Student: The target is a cysteine-rich secretory protein family member from Demequina. Its sequence: MLRRLAGLVATAALLAGCSSTPPPPDELAQEMFDLANEERVAQGVEPVEWSDCLEEKAADRAEPFIDDPDLEHETLMSSCHEGAKAGENLARSNLSAAEVVEAWMNSAGHRANLLDADFTIGAVTCVLADPGPEGEDSGMRACSFLYEGESPE

The starting design is a 91-residue minibinder: REYRLSVRVENGYLIISSFERDDDDGNQFFSDSVEIPLRPGEKTKIVTRPIDIDDDDDDYVRVTVYIDRDDDGDATYRIEVRIYSGDDDDD

Structure prediction before any mutation:
Amino acid sequence: MLRRLAGLVATAALLAGCSSTPPPPDELAQEMFDLANEERVAQGVEPVEWSDCLEEKAADRAEPFIDDPDLEHETLMSSCHEGAKAGENLARSNLSAAEVVEAWMNSAGHRANLLDADFTIGAVTCVLADPGPEGEDSGMRACSFLYEGESPE
Amino acid sequence: REYRLSVRVENGYLIISSFERDDDDGNQFFSDSVEIPLRPGEKTKIVTRPIDIDDDDDDYVRVTVYIDRDDDGDATYRIEVRIYSGDDDDD
Repeated sequence: MLRRLAGLVATAALLAGCSSTPPPPDELAQEMFDLANEERVAQGVEPVEWSDCLEEKAADRAEPFIDDPDLEHETLMSSCHEGAKAGENLARSNLSAAEVVEAWMNSAGHRANLLDADFTIGAVTCVLADPGPEGEDSGMRACSFLYEGESPE
Repeated sequence: REYRLSVRVENGYLIISSFERDDDDGNQFFSDSVEIPLRPGEKTKIVTRPIDIDDDDDDYVRVTVYIDRDDDGDATYRIEVRIYSGDDDDD
């Protein structure tokens, strides 16, 4: 068994892309937004426009997850575009923006929201989650990506 | 890995939510939701996009909402959920 060190070394070489700490929440949110729009454009869908209204609502959506990883989705009750189709992709993780967007693209529900041509505005808000006893950054982020389409008629 | 799906009608919207948790690493999870307005005067039937049930399978769910409206504009809803096998589409 000790002679198998070469296999372990090869496994260790695969970690070259590992991220130790995600960026600050505001930077992470902007990166997720930009990467999602890049993916939309790559798939032939127009990018969503940033909405300050949705940014504020996304903060309200992310905050309950700071200490509670099991909280279920509440109804969005979205009203920035009254009566519009609305969507949310939520992630609680210590992953980079690119890793989160990739995870969303590998999940049918998340991918469907991210690529939905009916959505015209969006915003992302991230908050620190699971802070240490003195408020230390644990690396965990709770992020909400909100989308809305146009109001009917 | 834990996966949950919720489908309901509330305040004139069809609401579809899913939740996925990675049991191995604890605190990571992903969730999505879509709210689709059920407009007055729409047809009696709305069918959703496919909803994946499991990461490892091509099995999916399709949701159909049947809408019955009377002359007063009151609507009643019946939700039908069907599970489909995607084995033929497995790469």

Where does it sit?

Tutor: Its third strand pairs with the target strand spanning A86 to R92, between the target loop around H73 and helices carrying W104 and H110. All structures and binding effects here are computed, not measured. Each mutant is compared with the best design so far, the reference.

Student: Do V34W and P37Y make the association less stable?

Tutor: Yes, much less stable in the prediction. Binder V34 and P37 lie against target K85, with P37 also touching A84. The mutant has no reliable placement, perhaps because the large rings don't fit.

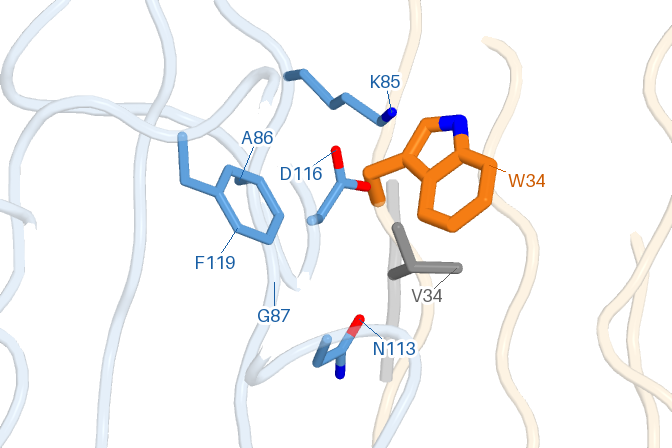
V34W near target K85, N113 and F119, with the old side chain gray, the new one orange and target residues blue. Each close-up shows one of several predicted models, with close polar atoms joined by dashes; the text follows the consensus of the predictions, so the two can differ.

Student: True or false: D32N with D58G would boost affinity.

Tutor: True, predicted affinity rises, making this the reference. Binder N32 keeps aspartate's contacts with target G109 and H110 and adds a backbone hydrogen bond to H73. Position 58 has no lasting target contact, so losing the charge at 32 is a plausible but unproven cause.

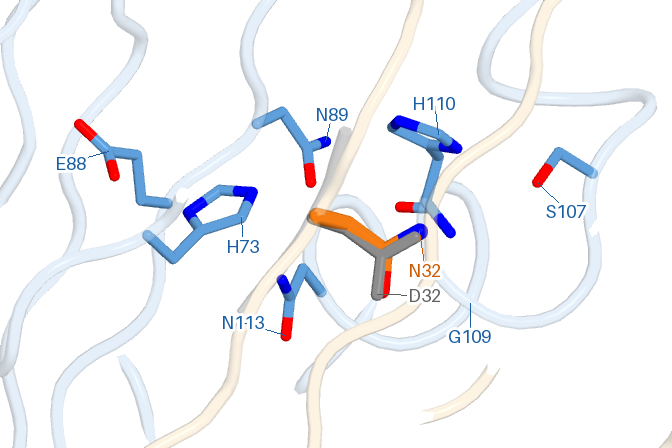
D32N beside target H73, G109 and H110.

Student: Is R8S with N32S an upgrade?

Tutor: No, it's a predicted sideways move, so the reference stays. Binder position 8 loses its hydrogen bond to target H73. Serine 32 still rests against target G109 and H110 but no longer bonds to H110. Neither bond appears essential.

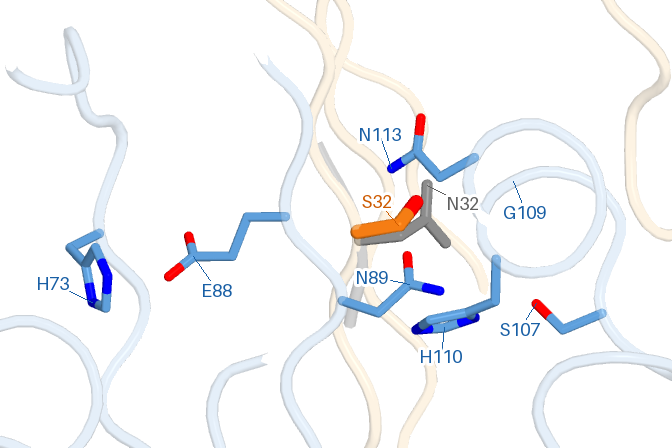
N32S beside target G109 and H110.

Student: I'm thinking about Q28L, F29V and S33T. Worth it?

Tutor: Probably, yes. A binding gain is predicted, and all three carry forward. Binder L28 touches target S93 and L95 as glutamine does, and may suit the nonpolar L95 better. V29 and T33 keep the strand pairing while giving up packing against target P69, L71 and H73. No single swap can take the credit.

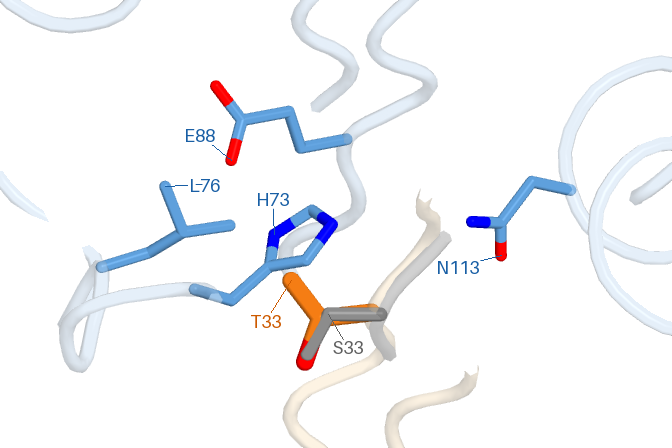
S33T near target H73, E88 and N113.

Student: Do E20L, P37L and D52L destabilize the association?

Tutor: Yes, the predicted loss is large. In the reference, binder E20 hydrogen-bonds to target S107, P37 lies against target A84 and K85, and D52 grazes target A108. The mutant can't be placed with confidence, leaving the cause unclear.

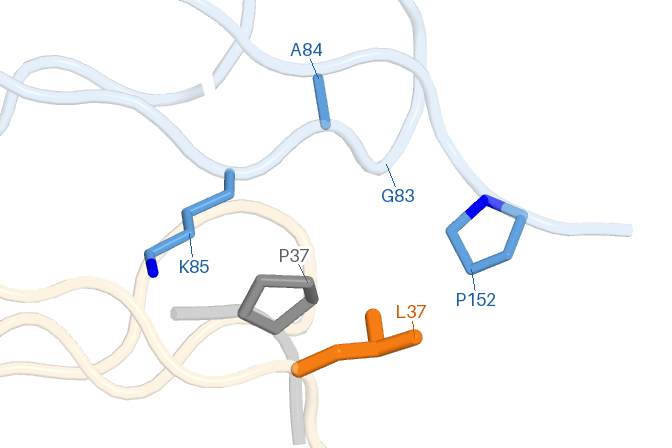
P37L laid onto the reference pose, near target G83, A84 and K85.

Student: True or false: T33R with D52V would raise affinity.

Tutor: False; computed affinity drops sharply. Binder R33 keeps threonine's backbone bonds but brings a positive charge close to target R61. That repulsion may outweigh the closer packing of V52 against target A108.

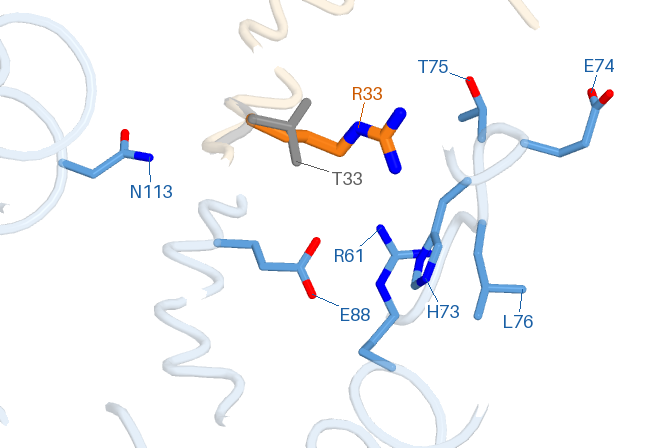
T33R near target R61, H73 and E88.

Student: Is R21T with V34Q an upgrade?

Tutor: No, it's a predicted downgrade. Binder Q34 stays against target K85 and adds hydrogen bonds to N113 and D116, but T21 loses the salt bridge to target D70. The new bonds may not repay that loss.

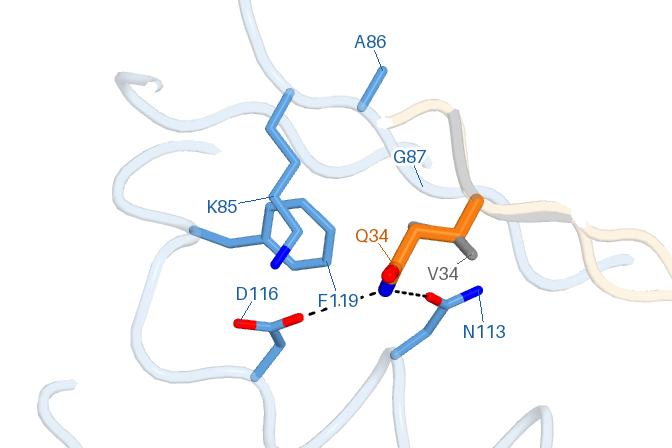
V34Q near target K85, N113 and D116.

Student: Are L28Q, N32D and T33S worth a try?

Tutor: Probably not; binding is predicted to fall. These restore starting residues and keep most contacts, though position 32 stops touching target N89 and binder E20 loses its bond to target S107. Greater polarity at 28 or charge at 32 could be responsible.

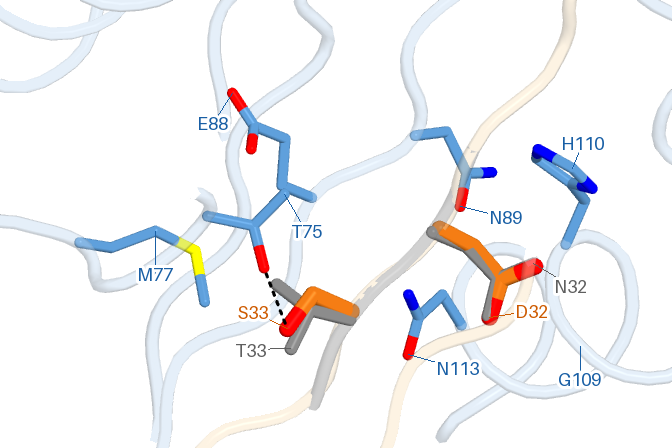
N32D and T33S near target E88, N89 and H110.

Student: Do Y13S and L28N make the complex less stable?

Tutor: Yes, far less stable, as modelled. Binder position 13 loses its faint contact with target G83 and A84. N28 still reaches target S93 but not L95, which fits the idea that leucine's nonpolar contact matters.

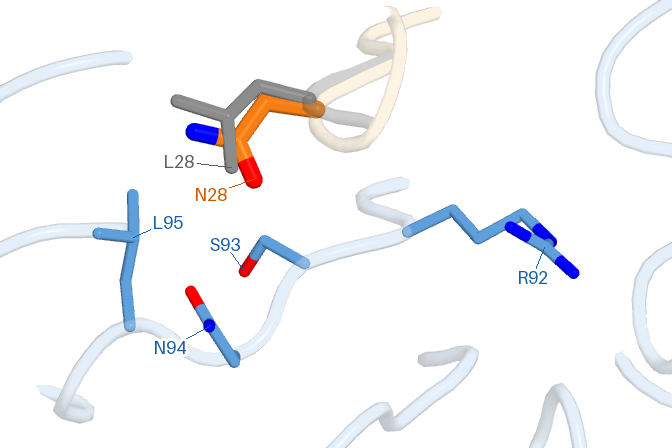
L28N beside target S93 and L95.

Student: True or false: F19L, F30S and T33N would improve affinity.

Tutor: False; expected affinity falls steeply. Binder F30 sits against target A91 and A103, whereas serine touches H110 instead. L19 and N33 pick up target L71 and H73, respectively, but that probably can't replace the ring at 30.

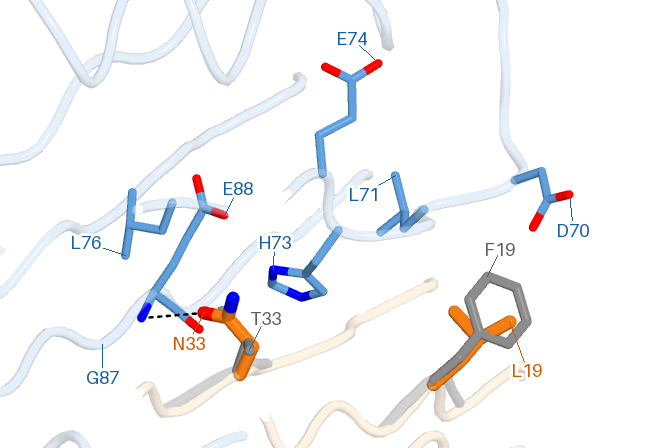
T33N and F19L near target L71, H73 and E88.

Student: Is N32F with D91N an upgrade?

Tutor: Yes, it's a predicted upgrade and becomes the reference. Binder F32 covers target G109 and H110, bonding to H110 through its backbone in place of asparagine's side-chain bond. A flat ring may fit well over glycine, which has no side chain. Binder R49 also gains hydrogen bonds to target G109 and N113, and Y13 to target S78. Binder position 91 makes no lasting contact either way.

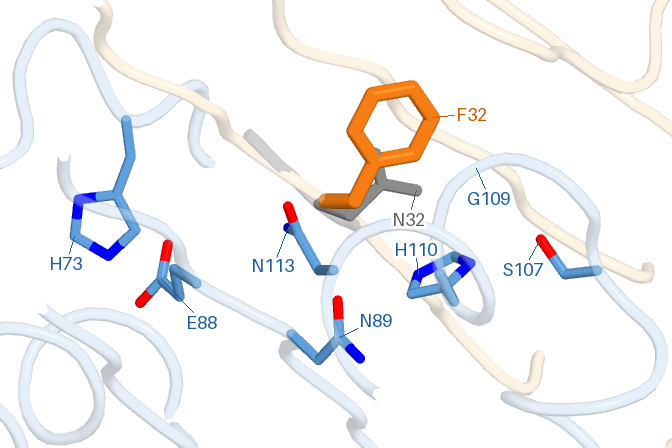
N32F beside target G109, H110 and N113.

Student: What about F32D with T33S? Worth it?

Tutor: Probably not; a large loss of binding is predicted. The ring over target G109 and H110 is gone, and no dependable pose emerges to show what happens to the strand pairing.

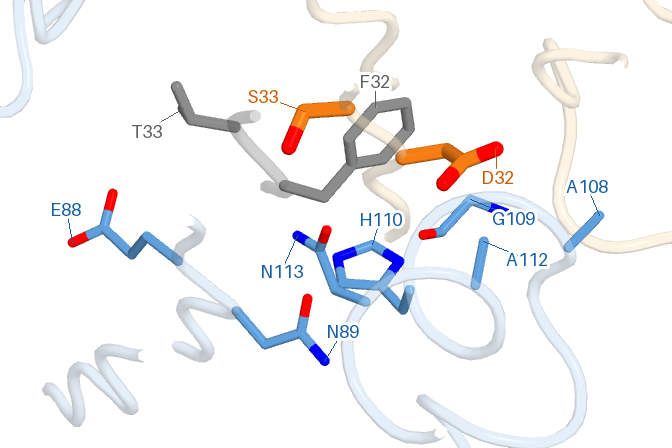
F32D and T33S laid onto the reference pose, near target E88, G109 and H110.

Student: Do V29F and P50I weaken the association?

Tutor: Yes, predicted stability falls. Binder F29 adds packing against target L90 and R92, but I50 keeps only target A108, where proline also touches A112. Binder R8 loses its bond to target T75 too. Either swap could be the cause.

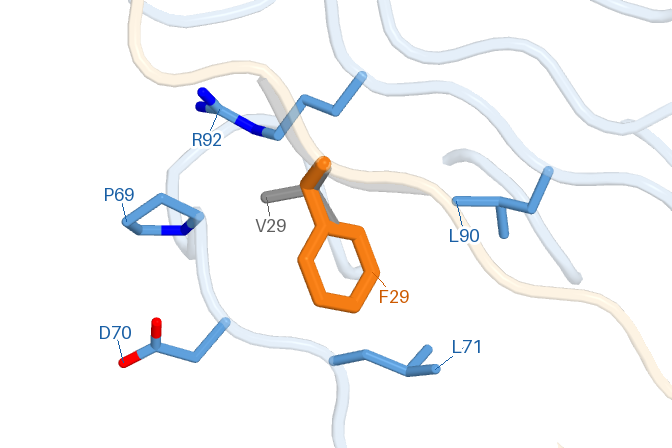
V29F near target L90 and R92.

Student: True or false: F30W with D52M would boost affinity.

Tutor: False; modelled affinity drops a long way. Binder W30 keeps target A103 and W104 but loses A91, and the binder shifts, suggesting the ring is too large. M52 also gives up aspartate's hydrogen bonds to target S107 and A108.

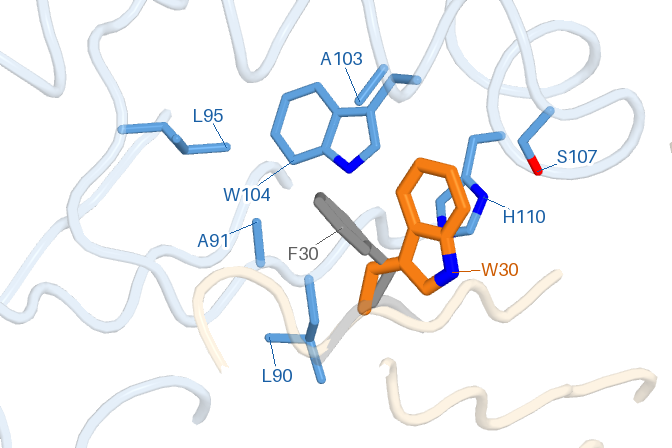
F30W near target A91, A103 and W104.

Student: Are F32D, T33S and R49F together an upgrade?

Tutor: No, a downgrade is predicted. Binder D32 still touches target G109 and H110, while F49 rests on target G109 without arginine's hydrogen bonds. Yet the drop is smaller than with F32D and T33S alone, so R49F isn't the evident culprit. The contacts don't explain that difference.

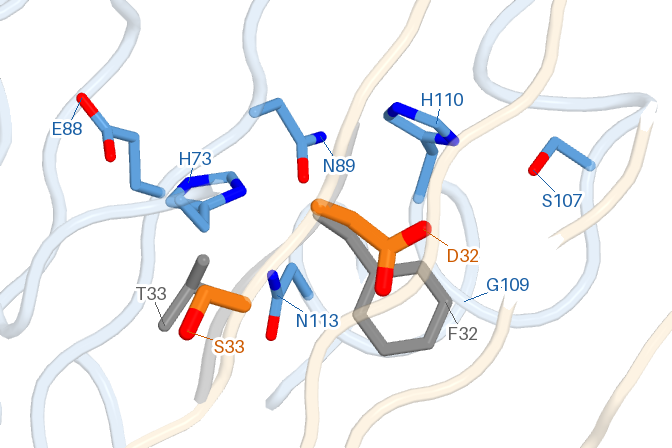
F32D and T33S near target H73, G109 and H110.

Student: I'm considering V29A with E35G. Worth it?

Tutor: Probably not; binding is expected to fall heavily. Both positions keep their strand pairing, but G35 loses glutamate's packing against target T75 and L76 and its hydrogen bond to the L76 backbone. Glycine and alanine also favor strands less, which may loosen this edge.

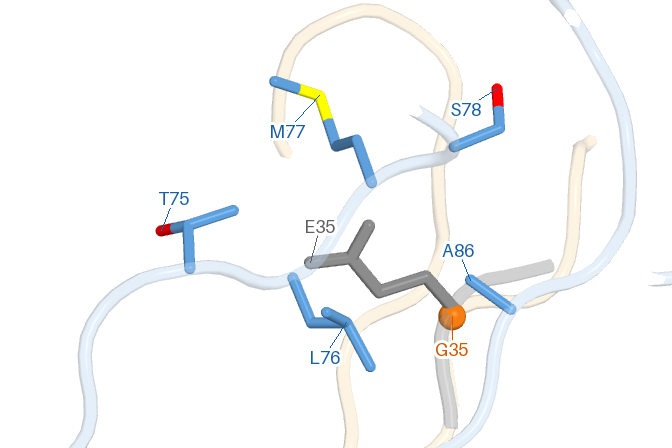
E35G near target T75, L76 and A86.

Student: Which design comes out best?

Tutor: The one carrying Q28L, F29V, D32F, S33T, D58G and D91N, predicted to bind far better than the start: REYRLSVRVENGYLIISSFERDDDDGNLVFSFTVEIPLRPGEKTKIVTRPIDIDDDDGDYVRVTVYIDRDDDGDATYRIEVRIYSGDDDDN

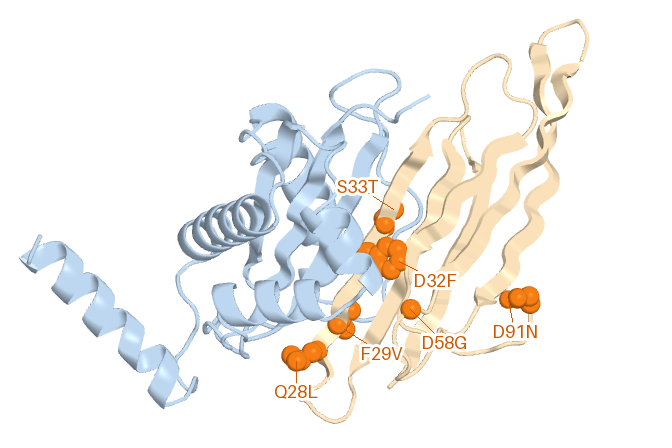
The final complex, with the target pale blue, the binder pale orange and side chains that differ from the start as orange spheres.

Student: So what does this target want from a binder?

Tutor: The predictions favor a strand whose positions 29, 31, 33 and 35 pair with the backbone of target R92, L90, E88 and A86. Along it, they favor leucine at 28 against target L95, phenylalanine at 30 against target A91, A103 and W104, and phenylalanine at 32 over target G109 and H110. Strand-forming valine and threonine suit 29 and 33, and glutamate at 35 reaches target L76. Around that core, the best design keeps binder R21 by target D70, P37 by target K85, and P50 and D52 by target A108.

They disfavor arginine at 33 near target R61, aspartate at 32, serine or tryptophan at 30, glycine at 35, and bulky replacements at 34 and 37. Every mutant combines swaps, so these preferences for single positions remain inferences.